Target: competence protein TfoX from Alphaproteobacteria, possibly a single domain of it.

Target sequence: MSVRPETRDYILDQLSAAGDVSARRMFGEMGLYCDGKFVGVICNDELFFKQTEQGRAFLPRLGLRPPYPGAHPYLHVTGDVLEDAGRAAELLKITTAALPMPPPRRPSRRKRAIRSEGEPSA

Starting minibinder: QVSEDAVREAWGYLSPRNRRRVRRLADRLGVSALEALRRILESPLYQVMLSRARSEREAREALERFADKPEDFFPEIEDIFGADAFSPPQ

Co-folded model of the target and the binder:
């Protein structure tokens, strides 16, 4: 696992003023959520937010970096920004407000016709 | 692009529980279960996890972990790697 529990907990605490902030495992990394929206990732104990025009305008000194090879660039939220919980939470609040609502996570009925060809039995 | 033979081999490594999860992903995508698995195997995130594996056993364990909750992370993968992360190559 590339994200220590202590780092996860610290990040969640520092960001808590932004809203309902949580993290979920993503194959050894963490997906970061705020008010039900996917807002970023924690990768190798480093924090990344999805870039938005509003977030870049709020903290223009933050650089962009892909959290994974081949990924889109995210805002790299450095330790000095994260140490200032008020600033970090405000950036997350701005980011969350700028992002669209996620689609509902429920079963789809679209499927059926092609399932049989490629579905071996259990 | 991952070959059909490689996809069928990977399907054989999945637990029955994770085969059901891949089938649910396939339903959401409107494709066959093997096509859904192929998209998982070709995803940039799985490829990053695979690059960290130091043995065939670790690679199989990575596949099992990725398949454990694919529907929970599918939109996030598109957000990280782009809208065509699970589309066939053109």
């Amino acid at each position: 696992m590339s994200v220590r529990p202590e780092t996860r907990d610290y990040i969640l605490d520092q960001l808590s003023a932004a809203g309902d902030v949580s993290a979920r495992r993503m194959f050894g990394e963490m997906g970061l959520y705020c008010d039900g929206k996917f807002v970023g990732v924690i990768c190798n104990d480093e924090l990344f937010f999805k870039q938005t025009e509003q977030g870049r305008a709020f903290l223009p000194r933050l650089g962009l970096r892909p959290p994974y090879p081949g990924a889109h660039p995210y805002l790299h939220v450095t330790g000095d920004v994260l140490e200032d919980a008020g600033r970090a939470a405000e950036l997350l609040k701005i980011t969350t407000a700028a992002l669209p609502m996620p689609p509902p996570r429920r079963p789809s009925r679209r499927k059926r016709a092609i399932r049989s060809e490629g579905e071996p039995s259990a | 692009q991952v070959s059909e033979d490689a996809v069928r081999e990977a399907w054989g490594y999945l637990s029955p529980r994770n085969r059901r999860r891949v089938r649910r992903l396939a339903d959401r995508l409107g494709v066959s279960a093997l096509e859904a698995l192929r998209r998982i195997l070709e995803s940039p995130l799985y490829q990053v996890m695979l690059s960290r594996a130091r043995s065939e056993r670790e690679a199989r364990e990575a596949l099992e972990r990725f398949a454990d909750k694919p529907e929970d992370f599918f939109p996030e993968i598109e957000d990280i790697f782009g809208a065509d992360a699970f589309s066939p190559p053109q």

All structures and effects on binding described here were computed, so they are a model's informed guesses rather than measurements.

## Trial 1: D72Y/F73Y

D72Y/F73Y put two tyrosines side by side in the binder's fifth helix. The starting design had no reliable placement on the target, so neither old residue had known contacts. The variant was less likely to bind, by the model. It also lacked a settled pose, leaving no contacts to explain the decline, and the starting design remained the current lead.

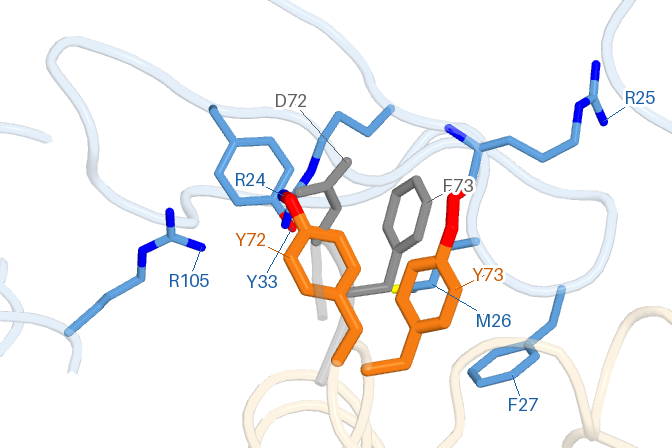
D72Y/F73Y near target R24 to F27, Y33 and R105, with old side chains gray, new ones orange and target residues blue. In every panel, a dashed line is a polar contact in that particular model; the text counts only contacts that most of the models share.

## Trial 2: D27E/R52Q/F66M

D27E/R52Q/F66M lengthened an acid in the binder's second helix, removed a positive charge from the fourth and replaced an aromatic ring in the fifth. None of these positions had an established partner. The swaps were predicted to destabilize the complex and were dropped. With the pose still uncertain, the cause was unclear.

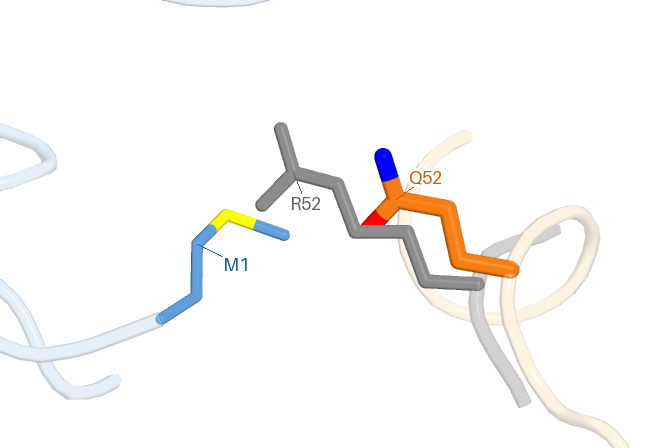
R52Q near target M1, with the old binder laid onto the new pose.

## Trial 3: L29N/A33G

L29N/A33G changed the binder's second and third helices, again at positions without known contacts. By the model, binding became less likely, and no dependable pose emerged. Asparagine and glycine both favor helices less than the residues they replaced, so the fold may have suffered. Neither swap was kept.

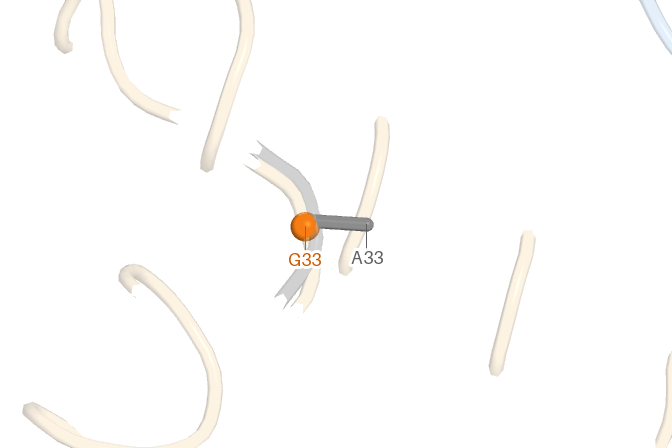
A33G, with the old binder laid onto the new pose and no target residue close enough to draw.

## Trial 4: K69E/P70V/F74R

K69E/P70V/F74R reversed a charge, removed a proline and replaced a phenylalanine with arginine, all in the fifth helix of the still unplaced binder. The combination was predicted to stabilize the complex greatly and became the current lead.

The binder now had a defined pose. Its E69 lay against F27, in a target loop, and hydrogen-bonded to that residue's backbone. V70 grazed the same ring, while R74 found no lasting partner. Glutamate can accept a hydrogen bond from a backbone amide, which lysine cannot, and losing the proline may have regularized the helix. The swaps came together, however, so none could be credited alone.

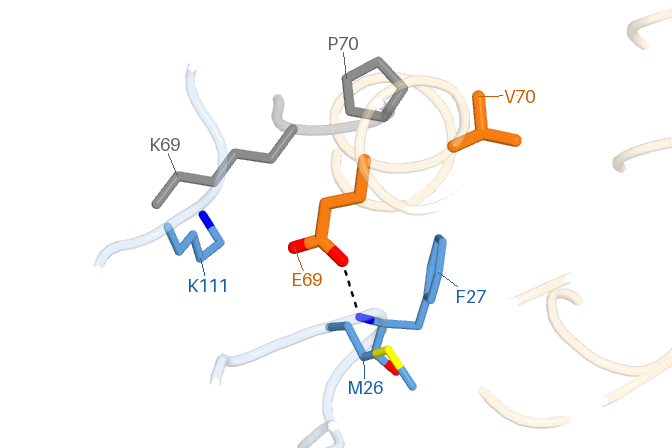
K69E/P70V beside target M26, F27 and K111.

## Trial 5: R17L/F66V/F73L

R17L/F66V/F73L replaced three binder residues with aliphatic ones. R17, in the second helix, had sat near the like charge of target R109. F66 had rested on target F27, and F73 on target M26, F27 and R110. The variant was far less likely to bind, by the model, and was discarded.

L17 made no consistent contact, V66 hardly reached F27, and L73 kept only M26 and F27. Binder I80 gained target M26, but L45 left target Y68, and both D72 and E76 lost target R110. Shrinking the two rings probably cost more than relieving the repulsion could repay.

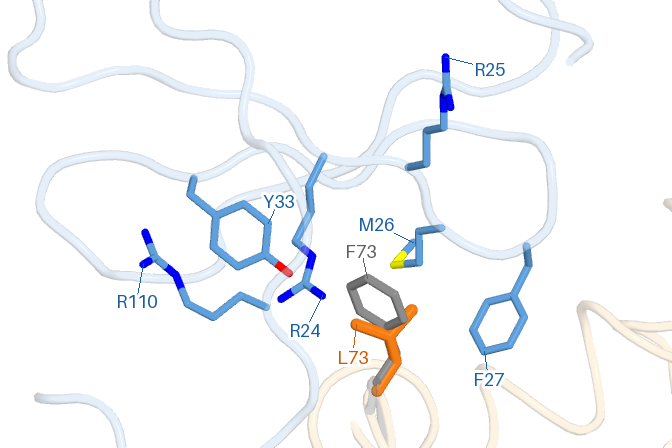
F73L among target R24 to F27, Y33 and R110.

## Trial 6: M49L/F66L

M49L/F66L altered two binder residues that pressed on target F27 from the fourth and fifth helices. The pair was predicted to destabilize the complex, so the current lead stood. L66 still lay against the ring, but L49 only brushed it. Leucine is hydrophobic too, yet it has neither methionine's flexible reach nor phenylalanine's flat face, and either difference could have loosened the fit.

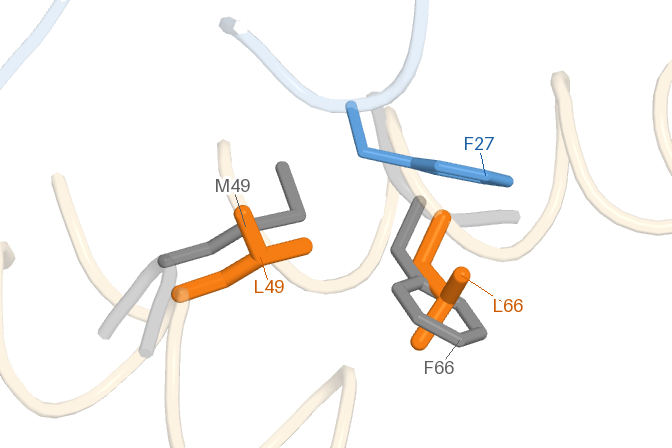
M49L/F66L around target F27.

## Trial 7: E69D/E76R

E69D/E76R shortened the binder glutamate that bonded to the backbone of target F27 and reversed the charge of another. That one, E76, had lain against target M26, Y33 and F38, hydrogen-bonded to Y33, and formed salt bridges with R105 and R110. Binding became much less likely, by the model, and the swaps were rejected.

The defined pose vanished. An arginine facing target arginines would be expected to repel them, and aspartate may have been too short for the backbone bond.

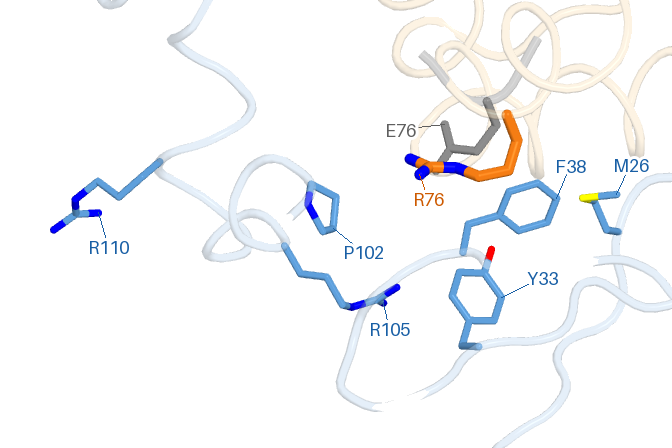
E76R near target M26, Y33, F38, R105 and R110.

## Trial 8: R17P/F66W/E69I

R17P/F66W/E69I changed the binder arginine near target R109, the phenylalanine on target F27 and the glutamate bonded to F27's backbone. The set was predicted to destabilize the complex severely and was not kept.

Neither P17 nor W66 held a contact. I69 touched F27, but its side chain could not hydrogen-bond. Binder V48 shifted from target P69 to F27, L45 lost target Y68, and R21 moved away from target R109. The missing bond, the oversized ring and a proline in the second helix were all plausible causes.

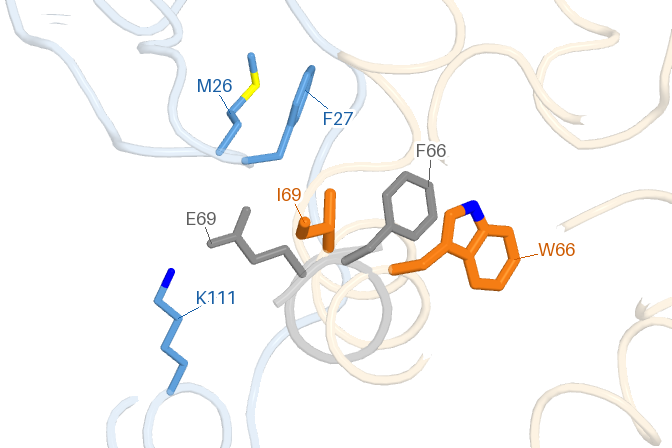
F66W/E69I beside target M26, F27 and K111.

## Trial 9: F66V/F73R/E76I

F66V/F73R/E76I replaced both binder rings that lay on target F27, along with the glutamate that engaged target Y33, R105 and R110. By the model, this variant was far less likely to bind, and the current lead was unchanged. The binder could no longer be placed reliably, probably because hydrophobic cover and charge pairing were removed at once.

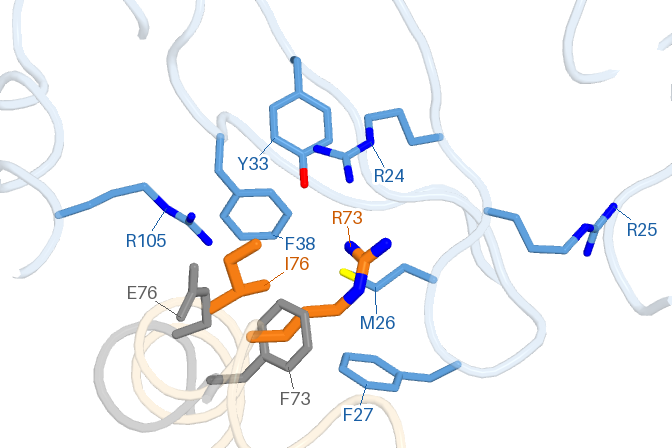
F73R/E76I near target R24 to F27, Y33, F38 and R105.

## Trial 10: R65E/V70E

R65E/V70E added acids to the binder's fifth helix, where R65 had no regular partner and V70 only grazed target F27. The swaps were predicted to stabilize the complex, and the variant became the current lead.

E65 lightly touched target F27 and G28, E70 brushed F27, and binder D72 gained contact with target S108. These modest changes did not clearly explain the gain. A more negative helix may simply have suited the target's basic stretch from R105 to K111.

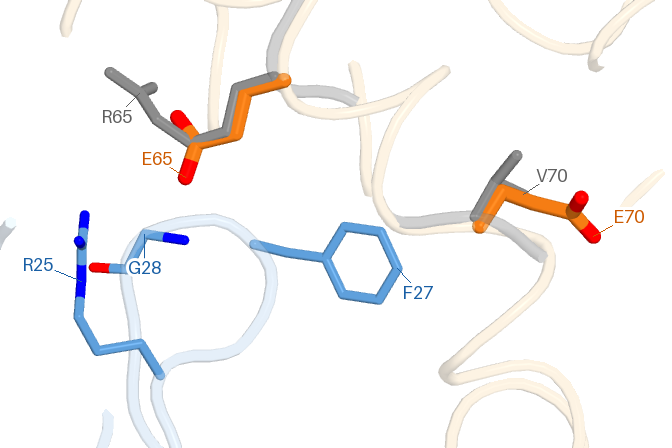
R65E/V70E beside target R25, F27 and G28.

## Trial 11: F66V/D72T/D79S

F66V/D72T/D79S removed a ring from its place on target F27 and neutralized two binder aspartates. D72 had lain along target S108, R109 and R110, with a backbone hydrogen bond to R105. D79 had touched target F38 and formed a salt bridge with K50. The variant was less likely to bind, by the model, and was set aside.

V66 lost its contact and T72 merely skimmed target R24. S79 kept F38 and hydrogen-bonded to K50 and, through backbone, to target Y74. Binder F73 and E76 lost target R110, and L45 lost target Y68. The new hydrogen bonds apparently could not offset the lost charge pairing and packing.

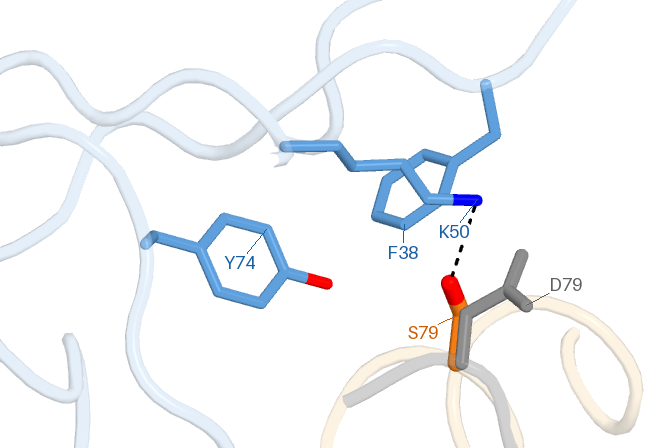
D79S near target F38, K50 and Y74.

## Trial 12: M49L/E71I/E76I

M49L/E71I/E76I changed the binder methionine on target F27, a glutamate with no steady partner, and the glutamate linking target Y33, R105 and R110. A large destabilization of the complex was predicted, and the swaps were abandoned. No trustworthy pose remained. E76I was a likely contributor, since isoleucine offers neither a hydrogen bond nor a charge, though it was not tested alone.

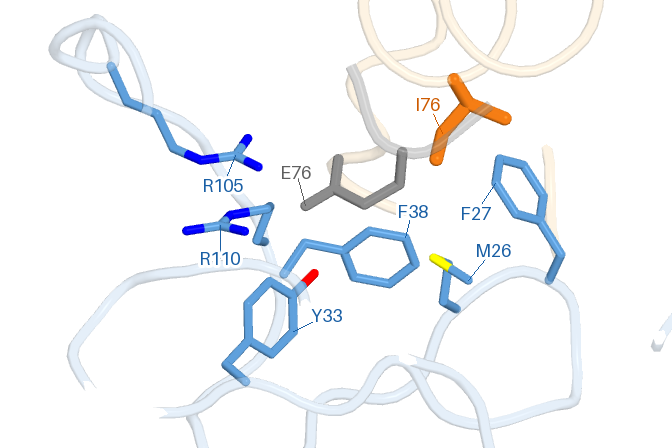
E76I near target M26, Y33, F38, R105 and R110, with the variant laid onto the earlier design's pose.

## Trial 13: N18Q/F73H/I80V

N18Q/F73H/I80V changed a noncontacting residue in the binder's second helix and two contacts in the fifth. F73 had covered target M26, F27 and R110. I80 had rested on target F38 and Y68, its backbone hydrogen-bonded to that of target H72. The model rated binding far less likely, so the current lead stayed.

Q18 remained without a partner. H73 kept M26 and F27 and bonded to the backbone of target R25, while V80 kept the old contacts and added target A71. However, R110 slipped from both position 73 and binder E76, and D72 lost target S108. A weaker hold on the basic stretch, or the smaller, more polar ring, may have been responsible.

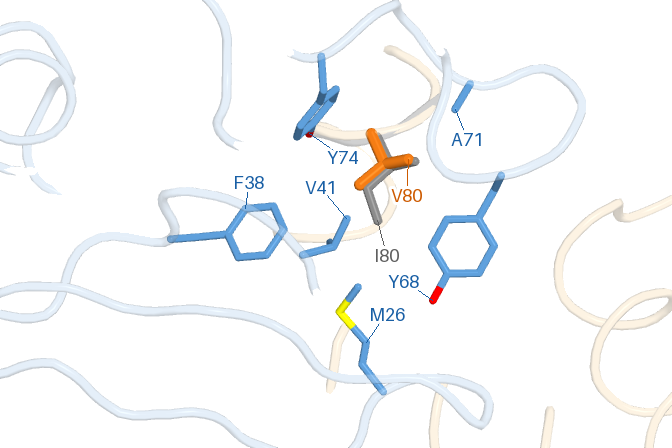
I80V among target M26, F38, V41, Y68, A71 and Y74.

## Trial 14: E76F/I80V

E76F/I80V exchanged the binder glutamate paired with target R105 and R110 for a ring, and trimmed the isoleucine on target F38 and Y68. Together they were predicted to destabilize the complex sharply, and both were dropped. The binder lost its defined placement. Because V80 had been compatible with a pose in trial 13, suspicion fell mainly on E76F: despite its aromatic neighbors, this site seemed to need an acid.

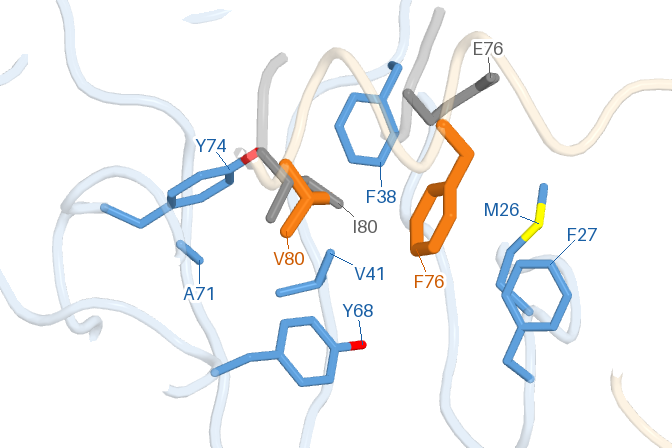
E76F/I80V near target M26, F27, F38, V41, Y68, A71 and Y74.

## Trial 15: L45M/F81M

L45M/F81M introduced methionines into the binder's fourth and fifth helices. L45 had touched target F27 and Y68, and F81 had lain across target Y68, G70 and A71. The variant was more likely to bind, by the model, and took over as the current lead.

M45 kept both partners, whereas M81 touched only A71. Binder P44 took over target P69 from V48, E65 formed a salt bridge with target K111, and D79 gained a backbone hydrogen bond to target H72. The flexible methionines may have let the helices settle better, improving contacts away from the swaps themselves.

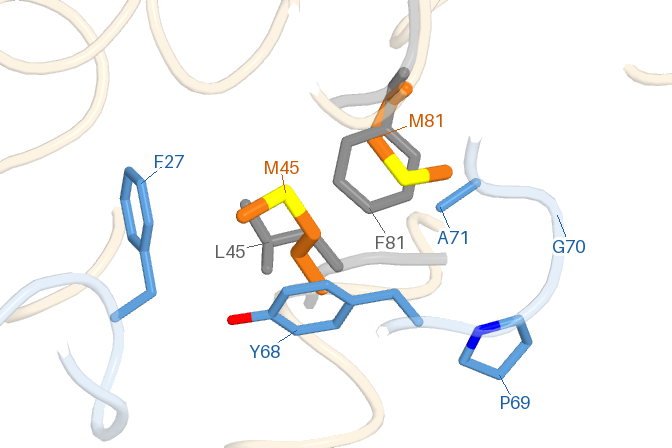
L45M/F81M near target F27 and Y68 to A71.

## Trial 16: E70Q/P75D

E70Q/P75D changed binder residues that only grazed target F27 and R105, respectively. The predicted stability of the complex was essentially unchanged, and the current lead was retained. Q70 lay more fully against F27, while D75 found no regular partner. Both positions seemed peripheral, and the net charge stayed the same, although opposing effects could have canceled.

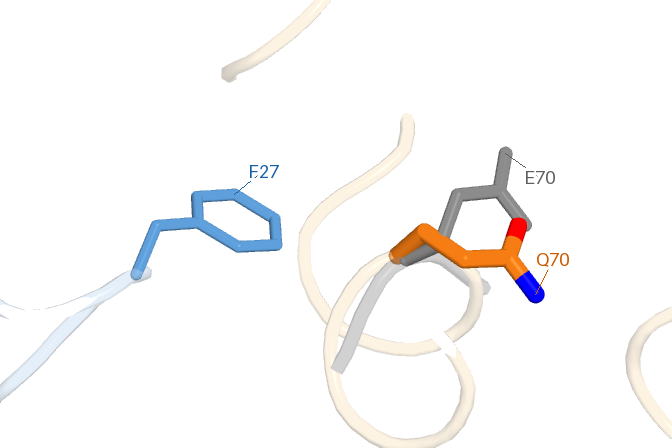
E70Q beside target F27.

## Trial 17: M49I/E70R

M49I/E70R put a branched side chain where the binder's methionine met target F27, and reversed the charge of a residue skimming that ring. By the model, binding became much less likely, and neither swap was kept.

Both new residues touched F27 much as before, but binder E65 lost its salt bridge to target K111. Position 70 had accommodated valine, glutamate and glutamine, so a positive charge near this basic surface may have been the problem. A poorer fit of the stiffer isoleucine was also possible.

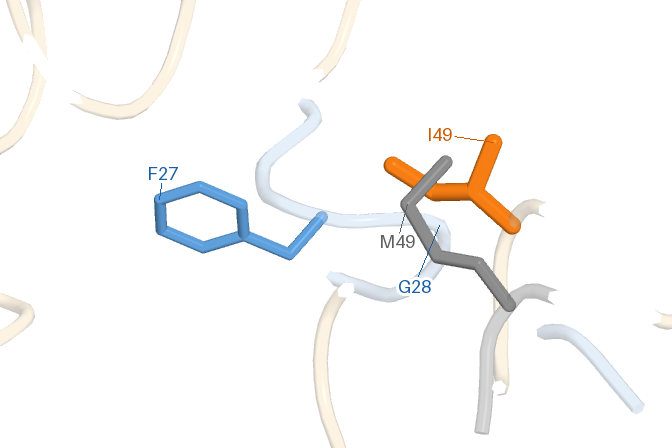
M49I beside target F27 and G28.

## Trial 18: E71P/E78F

E71P/E78F replaced two binder glutamates that made only glancing contact, with target R106 and H72 respectively. The pair was predicted to destabilize the complex greatly and was discarded. The pose became uncertain, which those slight contacts could hardly explain. Proline may have distorted the fifth helix, and losing negative charge may have weakened attraction to the target.

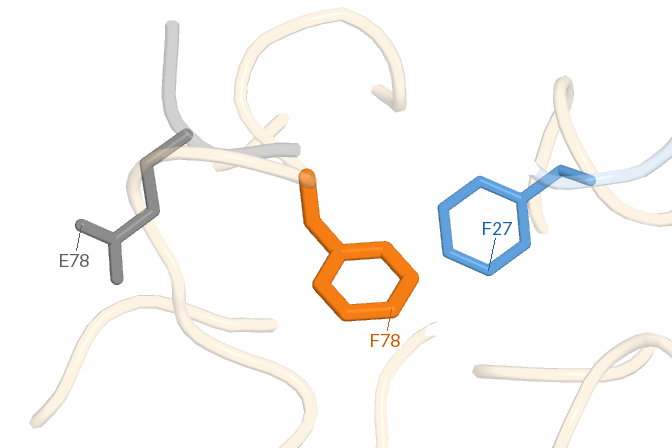
E78F with target F27, the variant laid onto the earlier design's pose.

## Trial 19: E65T/D68Q/E76K

E65T/D68Q/E76K removed three acids from the binder's fifth helix. E65 had paired with target K111, D68 had no steady partner, and E76 had bonded to target Y33 and R105 while lying against M26 and F38. The variant was far less likely to bind, by the model, and was rejected.

T65 and Q68 made no lasting contacts, and binder D79 lost its backbone bond to target H72. K76 still lay against M26, Y33 and F38, but without the hydrogen bond or salt bridge. Filling that space was apparently not enough when the charges no longer matched.

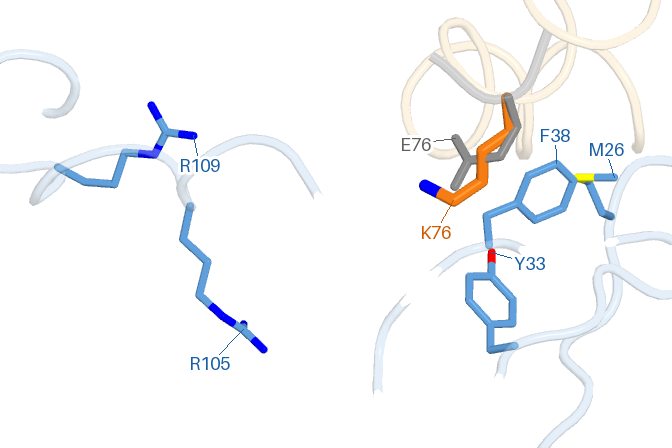
E76K near target M26, Y33, F38, R105 and R109.

## What the predictions favored

The best design came from trial 15 and differed from the start by L45M/R65E/K69E/P70E/F74R/F81M. It had a confidently modelled interface and was far more likely to bind, by the model.

Final sequence: QVSEDAVREAWGYLSPRNRRRVRRLADRLGVSALEALRRILESPMYQVMLSRARSEREAREALEEFADEEEDFRPEIEDIMGADAFSPPQ

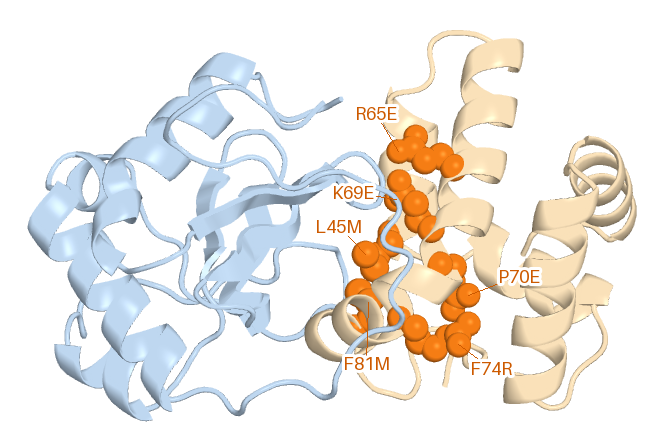
The whole final complex, with the target pale blue, the binder pale orange and side chains that differ from the start as orange spheres.

The predictions favored a hydrophobic cradle for target F27, built from binder M45, M49, F66, F73 and I77, with F73 also covering target M26. Beside it, binder I80 rested on target F38, V41 and Y68 and bonded backbone to backbone with H72. Binder P44, V48 and M81 lined the target loop from Y68 to A71, and flexible methionines suited positions 45 and 81.

They also favored acids along the fifth helix. Binder E76 engaged target Y33 and R105, and every variant replacing it fared far worse, though always with other swaps. E69 bonded to the backbone of target F27 and, with E65, paired with target K111. D79 paired with target K50, and D72 lay against target R110. On the fourth helix, R52 supplied the opposite charge for target E29.

The changes to avoid, by the model, were neutralizing or reversing those acids, shortening E69, replacing the rings at 66 and 73, branching the side chain at 49, and adding prolines to helices. Positions 70 and 75 seemed more forgiving, provided the swaps added no positive charge.